# A nanobody against aspartate 1-decarboxylase

The target is bacterial aspartate 1-decarboxylase: MQRTLLGGKIHRATVTQADLHYVGSITIDKVLMDAADLVEGEQVQVVDIDNGARLVTYVIEGPAGSGVIGINGAAARLISVGDLVIIMSFRQVEESERASWAPRVAHVNERNELVAIGADPSEPVPGADDQVSSKVLVH

The starting nanobody, numbered sequentially along its chain, is: QVQLQESGGGLVQAGGSLRLSCVASGRIEDNDFMVWFRQAPGKERKFVAAIFNGTTIYAESVKGRFTISRDNAKNTVHLQMNSLKPEDTAVYYCHSLIRSEKETYWGKGTQVTVSS

Backbone model:
């Protein structure tokens, strides 16, 4: 028996371009794709935090380190440059592997630069306030 | 509980090289995501390089000059830094997602200073 579980997530990325004239897709900085375990052509869900729009599309590889998050095609009528989005992929995971399954969550700043990797999709975005600590969080 | 300890920082002249190491107190495996970040004084922390499952990722500003590698037998990740520039001056932090722990960890950082 398989379950559909979160695979990768890019959390609160800023849309940098939106173009109605391109084929429907989302262009994503290659660094962020790799951090969130995404490959070109992969199906993702995109949620716009600013307006609640949700869509399903596929990923096109963007230049590494560019910070690009490009909304292509008809989705550009729903998602504007400057909006915050959540980009998620899902994996079919065998029940026998479920207990050891962990998603990869890419946390980014306002320029879509990677600032941390997380394994808990429910955690808040780690801020600069954690930058100098190797704290033990368990008590 | 995994602790990460960076070493290998120091003062170096522009054009020089340094090799940073990050030693984990627990076992690291190929599917663990190991990352270097850096933070210059008064600036926000920025991504430098990452390695997982043989795949390496680099920030554009260091591509071609820095090389990330890992030695899982020693629970160590390295950052070879060549052709250093004054703008590489920062505290360098090791960061990891350890899948067996389902946890993320940060090291305390090591200072790299590149003089002109």
């Amino acid at each position: 028996m398989q379950r559909t579980l979160l695979g990768g997530k890019i959390h609160r990325a800023t849309v940098t371009q939106a173009d109605l004239h391109y084929v429907g897709s989302i262009t994503i900085d290659k660094v962020l794709m790799d951090a969130a375990d995404l490959v070109e052509g992969e199906q993702v869900q995109v949620v716009d935090i600013d307006n609640g729009a949700r869509l399903v599309t596929y990923v096109i590889e963007g230049p590494a380190g560019s910070g690009v998050i490009g909304i292509n095609g008809a989705a550009a009528r729903l998602i504007s440059v400057g909006d915050l989005v959540i980009i998620m992929s899902f994996r079919q995971v065998e029940e026998s592997e479920r207990a050891s399954w962990a998603p990869r969550v890419a946390h980014v700043n306002e320029r879509n630069e990677l600032v941390a990797i997380g394994a808990d999709p429910s955690e808040p975005v780690p801020g600069a306030d954690d930058q100098v600590s190797s704290k033990v969080l368990v008590h | 509980q995994v602790q990460l300890q960076e070493s290998g920082g120091g003062l170096v002249q522009a054009g020089g090289s340094l090799r940073l190491s990050c030693v984990a107190s627990g076992r690291i495996e190929d599917n663990d995501f190991m990352v270097w970040f850096r933070q210059a004084p008064g600036k926000e922390r920025k991504f430098v390089a990452a390695i997982f499952n043989g795949t390496t990722i680099y920030a554009e500003s260091v591509k071609g000059r820095f090389t990330i590698s890992r030695d899982n037998a020693k629970n160590t990740v390295h950052l070879q830094m060549n052709s250093l520039k004054p703008e590489d001056t920062a505290v360098y932090y090791c960061h990891s997602l350890i899948r067996s722990e389902k946890e993320t960890y940060w090291g305390k950082g090591t200072q790299v200073t590149v003089s002109s």

All structures here, and all gains, losses and neutral effects, are computed estimates rather than measurements.

## CDR3 and the target's loops

The first variant swaps binder Leu97 to Lys and Lys102 to Arg. In the starting design, which serves as the template, Leu97 rests on target Ile117 and Ala119, while Lys102 touches target Ser100 and hydrogen-bonds to the backbone of Ala99. The variant is predicted to be a far weaker binder and is set aside. No reliable bound arrangement emerges, so the cause is unclear, although a charge on a nonpolar patch is a plausible cost.

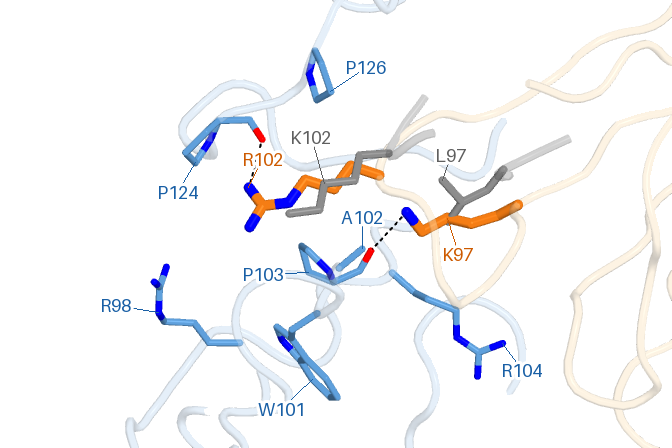
Leu97 to Lys and Lys102 to Arg near target Trp101, Pro103 and Arg104, with old side chains gray, new ones orange and target residues blue. Dashes in these pictures mark polar contacts in a single prediction; the discussion ignores those that don't recur across predictions.

## Around target Arg104 and Ile117

Binder Phe33 to Met is paired with His95 to Glu. Phe33, in CDR1, lies against target Ala35, Arg104 and Ile117, and His95, in CDR3, hydrogen-bonds to the Ile117 backbone. The pair is predicted to strengthen binding and enters the template. Met33 keeps Arg104 and Ile117 but releases Ala35, and Glu95 preserves the backbone bond. A flexible methionine may fit more easily than a ring, but neither swap can be credited alone.

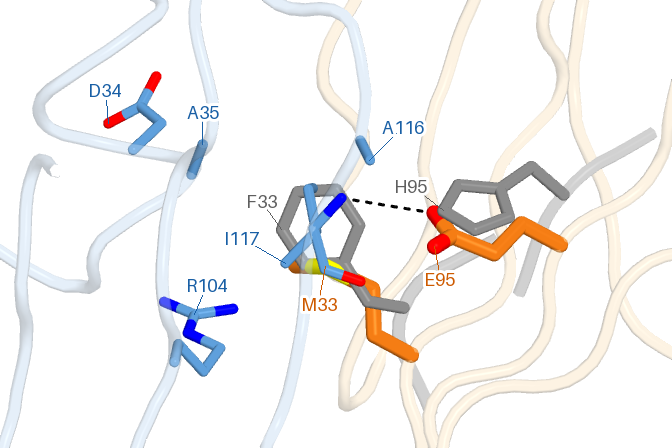
Phe33 to Met and His95 to Glu beside target Ala35, Arg104 and Ile117.

Next come Phe52 to Ile in CDR2 and Glu103 to Asn in CDR3. Phe52 leans on target Arg104, whereas Glu103 only grazes target Ala119. Per the model, the swaps probably enhance recognition, and both are carried forward. The new residues keep the same partners, but binder Glu95, Leu97 and Lys102 gain packing against target Ile117, Arg104 and Ser100, respectively. The benefit may thus be indirect, through closer seating of CDR3.

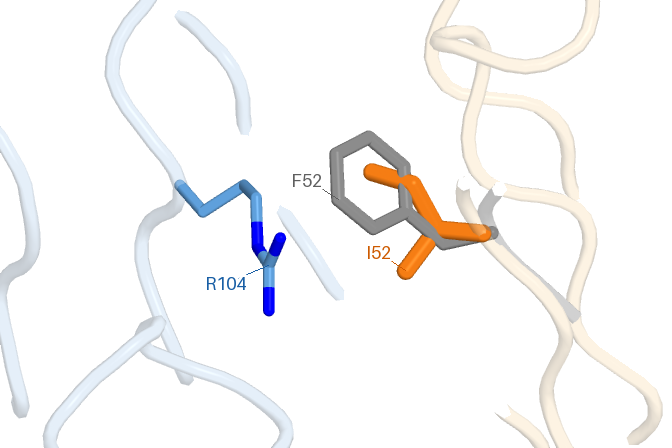
Phe52 to Ile beside target Arg104.

## CDR3 along target Gly118 and Ala119

Leu97 to Val and Thr104 to Arg alter two CDR3 contacts: the leucine with target Arg104 and Ala119, and the threonine with target Gly118. This variant is computed to bind far more weakly than the template. The nanobody shifts, Val97 meets Gly118, and the new arginine finds no lasting partner. Binder Glu95 and Lys102 lose their bonds to the target backbone, suggesting that the whole loop is unseated.

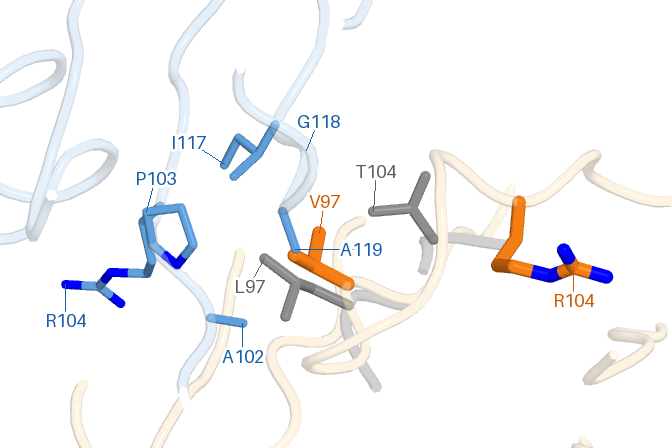
Leu97 to Val and Thr104 to Arg near target Arg104, Gly118 and Ala119.

Leu97 to Thr replaces the same leucine, together with Arg99 to Ser, which removes a side chain lying on target Trp101. The calculation predicts weaker binding, so the template stands. Thr97 bonds to the target's Ile117 backbone and touches Gly118 and Ala119, but Ser99 only skims the target, and binder Thr104 leaves Gly118. The added hydrogen bond apparently cannot repay the packing lost with two shorter side chains.

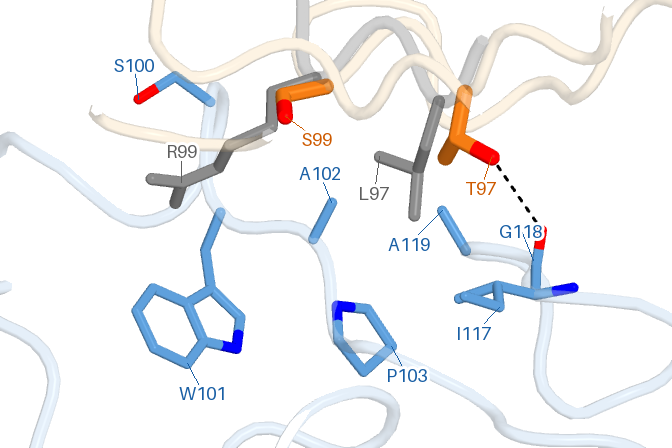
Leu97 to Thr and Arg99 to Ser near target Trp101, Ile117 and Ala119.

## The CDR2 and CDR3 sides of the interface

Tyr58 to Glu changes a CDR2 residue that just brushes target Val31. In the model, the swap probably leaves recognition intact, and it is not retained. Glu58 makes no persistent contact, as expected of a peripheral position that contributes little.

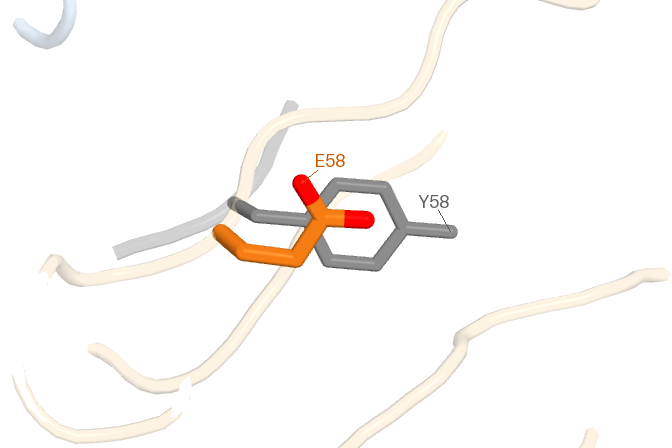
Tyr58 to Glu, with no target residue close enough to be drawn.

Ile52 to Trp and Thr104 to Tyr put aromatic rings where the binder touches target Arg104 and Gly118, respectively. Built from the template, this variant is the weaker predicted binder. Both contacts survive, Trp52 adds target Asp34, and Tyr104 hydrogen-bonds to target Glu123. These added contacts do not explain the decline.

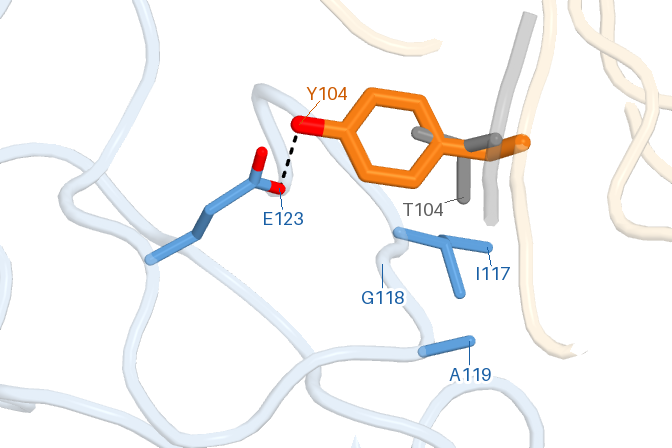
Thr104 to Tyr near target Gly118 and Glu123.

Another variant combines Leu97 to Phe with Lys102 to Glu. The leucine spans target Arg104 and Ala119; the lysine lies along target Ala99 through Trp101 and bonds to the Ala99 backbone. Binding is predicted to weaken. Phe97 adds target Ile117 and Gly118, and binder Arg99 gains a salt bridge to target Asp37, but Glu102 touches only target Ala102, and binder Ile52 and Thr104 lose their packing. Loosening these holds may outweigh what the ring adds.

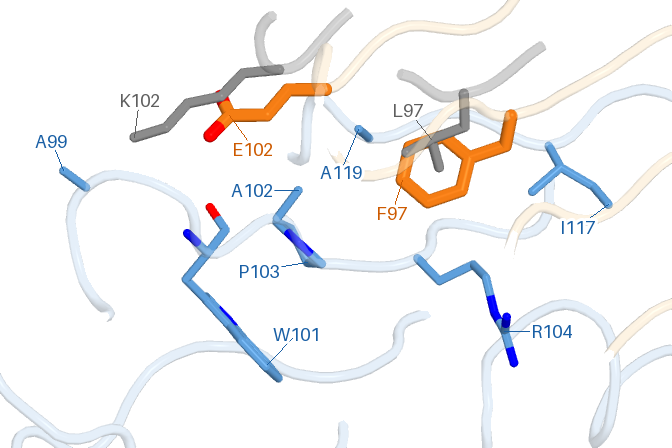
Leu97 to Phe and Lys102 to Glu near target Ala99, Trp101, Arg104 and Ile117.

Ile52 to Leu and Glu95 to Asp are chemically conservative. Ile52 touches target Arg104, and Glu95 both lies against target Ile117 and bonds to its backbone. Per the model, the pair probably impairs recognition severely. Leu52 keeps its partner, but Asp95 scarcely reaches the strand, and binder Arg45 and Lys102 also lose bonds to the target backbone. Aspartate, one methylene shorter, may be unable to span the gap.

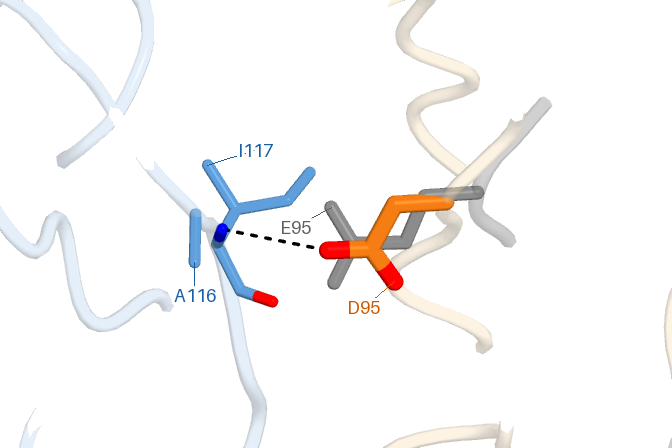
Glu95 to Asp beside target Ala116 and Ile117.

Ile52 to Trp now accompanies Arg99 to Pro, replacing residues that rest on target Arg104 and Trp101, respectively. The variant is predicted to bind about as well as the template, which is kept. Trp52 again adds target Asp34, and Pro99 only grazes the target loop. Binder Leu97 gains target Gly118 as Glu95 loses its packing on Ile117, so gains and losses may cancel.

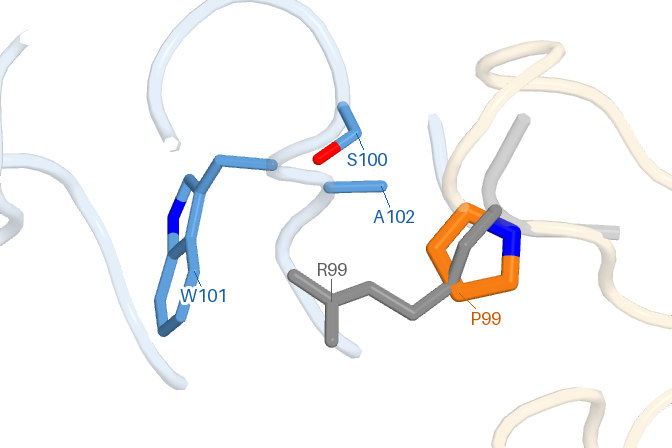
Arg99 to Pro beside target Ser100, Trp101 and Ala102.

Ile57 to Val trims a CDR2 residue touching target Asp34, while Glu95 to Met removes the carboxylate at the target's Ile117 backbone. The calculation predicts much weaker binding. Val57 touches both Val31 and Asp34 on the target helix, and Met95 still lies against Ile117, but without the hydrogen bond. Together with the aspartate variant, this suggests that position 95 needs a polar group as well as reach.

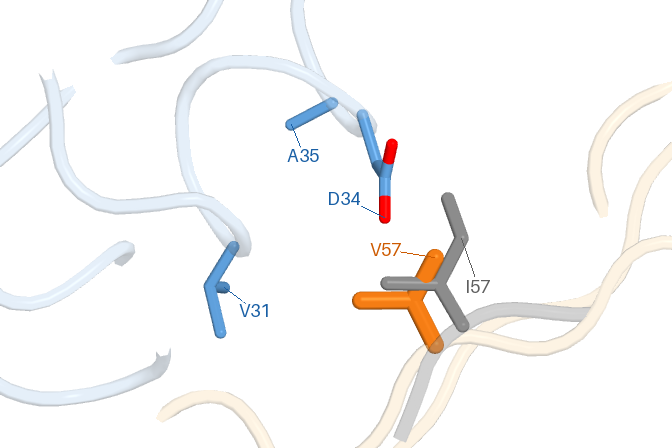
Ile57 to Val beside target Val31, Asp34 and Ala35.

## Between target Pro103 and Gly118

Leu97 to Trp is made alone, at the CDR3 position touching target Arg104 and Ala119. Per the model, it probably enhances recognition greatly, and the variant becomes the template. Trp97 packs against target Pro103, Arg104, Ile117 and Ala119 and hydrogen-bonds to the backbones of Pro103 and Gly118. Binder Arg99 also gains packing on target Ala102. Tryptophan seems to bridge two stretches of the target, with a broad ring and an NH donor that the leucine and phenylalanine side chains lack.

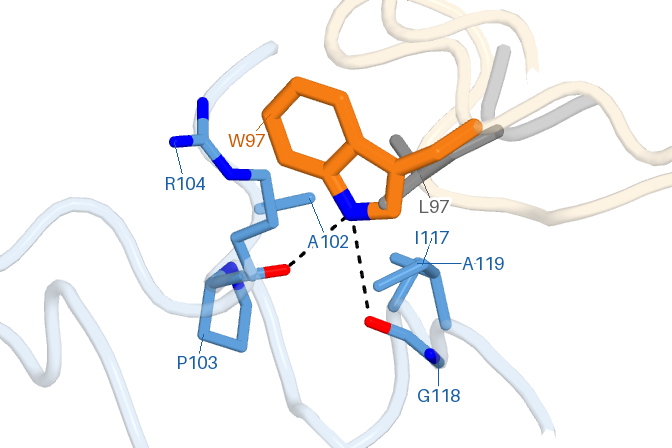
Leu97 to Trp among target Pro103, Arg104, Ile117, Gly118 and Ala119.

## The target helix and neighboring strands

Ile57 to Thr and Thr104 to Gly shrink binder residues that cover target Val31 and Asp34, and target Gly118, respectively. The resulting variant is the weaker predicted binder. Thr57 trades Asp34 for target Ala64, Gly104 hardly touches the target, and Trp97 loses its bond to Pro103. The smaller side chains may let the interface settle less favorably.

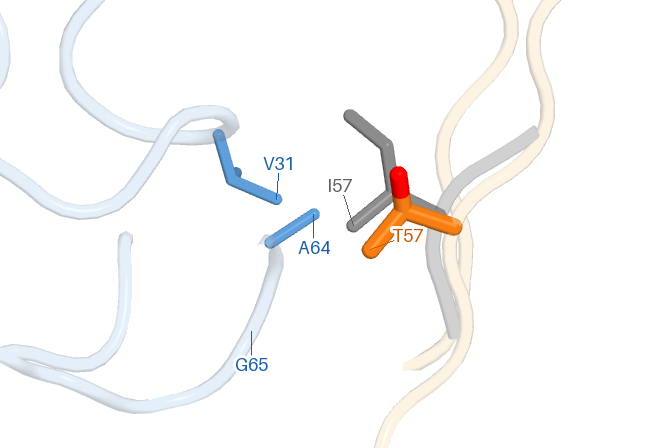
Ile57 to Thr near target Val31, Ala64 and Gly65, with the old binder laid onto the new pose.

Met33 to Phe restores the starting residue, alongside Thr104 to Ser. Met33 lies on target Arg104 and Ile117, and Thr104 on target Gly118. Binding is predicted to fall sharply. Phe33 adds target Asp34 and Ala35, and Ser104 bonds to the Ile117 backbone, yet Trp97 loses both its hydrogen bonds. Either swap may disturb the tryptophan's placement.

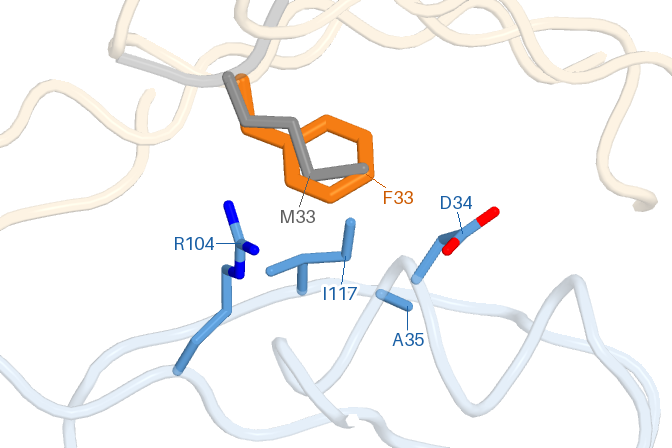
Met33 to Phe among target Asp34, Ala35, Arg104 and Ile117.

## The target loop around Trp101

Trp97 to Leu removes the ring bridging target Pro103 and Gly118, and binder Ser100 to Asp changes a residue that grazes the target's own Ser100. In the model, the pair probably impairs recognition severely. Asp100 makes closer contact, but Leu97 touches only target Ile117 and Gly118, without hydrogen bonds, and binder Arg99 loosens from the loop. Given the earlier single swap, losing tryptophan is the likely main cause.

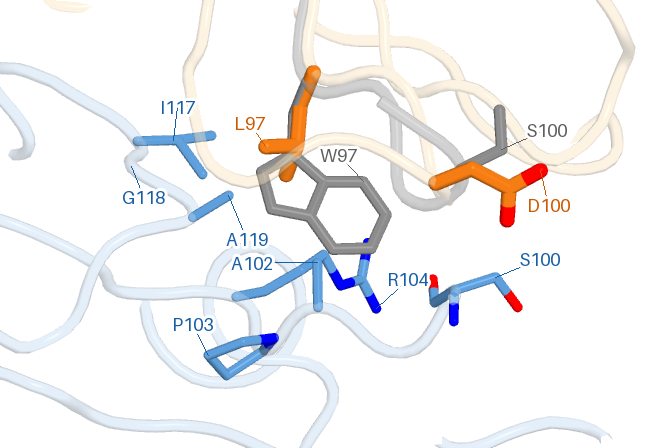
Trp97 to Leu and Ser100 to Asp near target Ser100, Pro103, Ile117 and Gly118.

Arg99 to Tyr comes with Ser100 to Val, at that same lightly engaged serine. Arg99 lies on target Trp101 and Ala102 and bonds to the latter's backbone. This variant is expected to bind far more weakly than the template. Tyr99 only skims the loop, Val100 has no stable partner, and binder Trp97 and Trp106 lose packing on target Pro103 and Ala116. Since a Pro99 variant is tolerated on an earlier template, the cost may lie in this wider disturbance as much as in losing arginine.

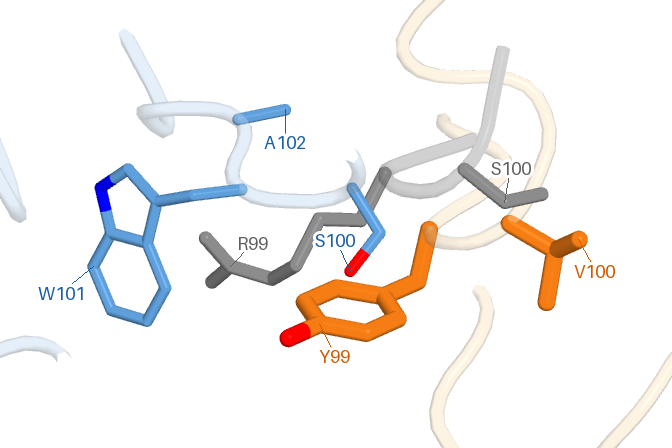
Arg99 to Tyr and Ser100 to Val beside target Ser100, Trp101 and Ala102.

Met33 to Tyr is joined by Lys102 to Leu. The methionine touches target Arg104 and Ile117, and the lysine now rests on target Trp101 and Ala102. The calculation predicts a large loss of binding. Leu102 disengages, while Tyr33 bonds to the target backbone at Pro103 and Arg104, and Trp97 loses its own Pro103 bond. The two rings may compete for one site, though the lost lysine could also matter.

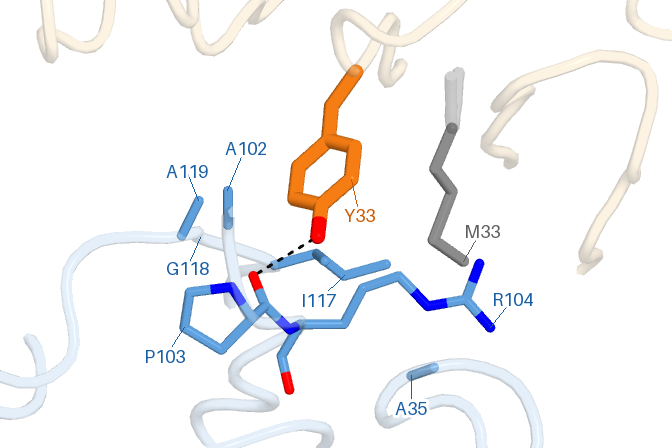
Met33 to Tyr near target Pro103, Arg104, Ile117 and Gly118.

## The backbone of target Ile117

Glu95 to Pro replaces the binder residue that lies against target Ile117 and bonds to its backbone. Per the model, the swap probably impairs recognition severely, and the template stands. No dependable complex is obtained. Proline cannot supply the side-chain hydrogen bond and may also distort the base of CDR3.

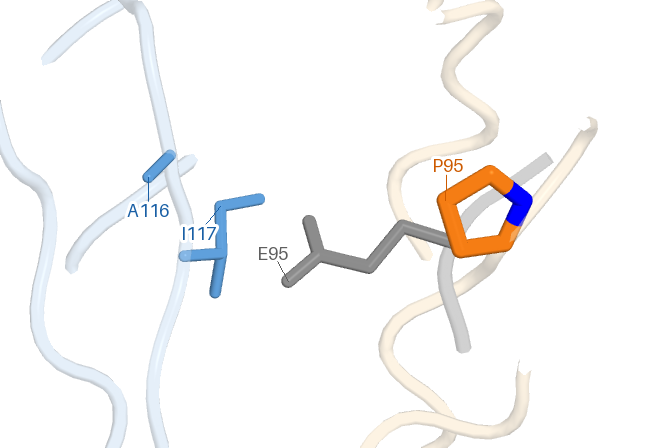
Glu95 to Pro beside target Ala116 and Ile117.

## The whole interface

The best design carries Phe33 to Met, Phe52 to Ile, His95 to Glu, Leu97 to Trp and Glu103 to Asn. Its interface is modelled with confidence, and it is predicted to bind far better than the starting nanobody.

Its sequence is: QVQLQESGGGLVQAGGSLRLSCVASGRIEDNDMMVWFRQAPGKERKFVAAIINGTTIYAESVKGRFTISRDNAKNTVHLQMNSLKPEDTAVYYCESWIRSEKNTYWGKGTQVTVSS

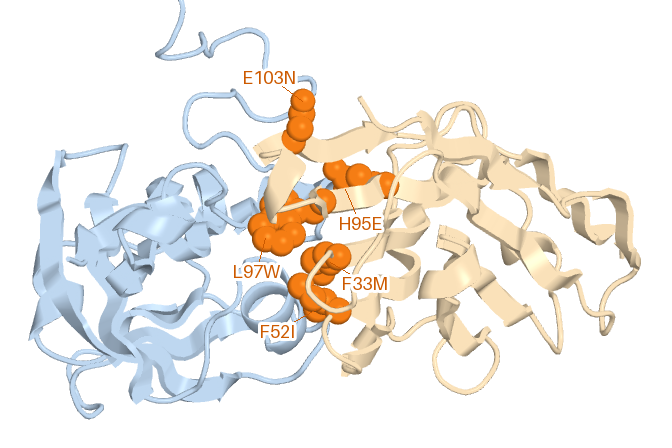
The final complex, with the target pale blue, the binder pale orange and side chains that differ from the start as orange spheres.

The predictions favor a binder that combines packing with hydrogen bonds to the target backbone around Pro103, Ile117 and Gly118. The clearest preferences are tryptophan at binder position 97 and a polar side chain with glutamate's reach at 95. They also favor Met33, Ile52, Ile57 and Thr104, with long Arg99 and Lys102 along the target loop, although this evidence comes from paired swaps. In the framework, untested here, Phe37 and Phe47 cover target Leu114, while Glu44 and Lys46 form salt bridges to target Arg111 and Glu113.

The predictions disfavor variants with aspartate, methionine or proline at 95, aromatic rings at 33 alongside Trp97, or replacements for Thr104 or Lys102. Extra contacts appear to be a poor trade when they cost the hydrogen bonds of Glu95 or Trp97.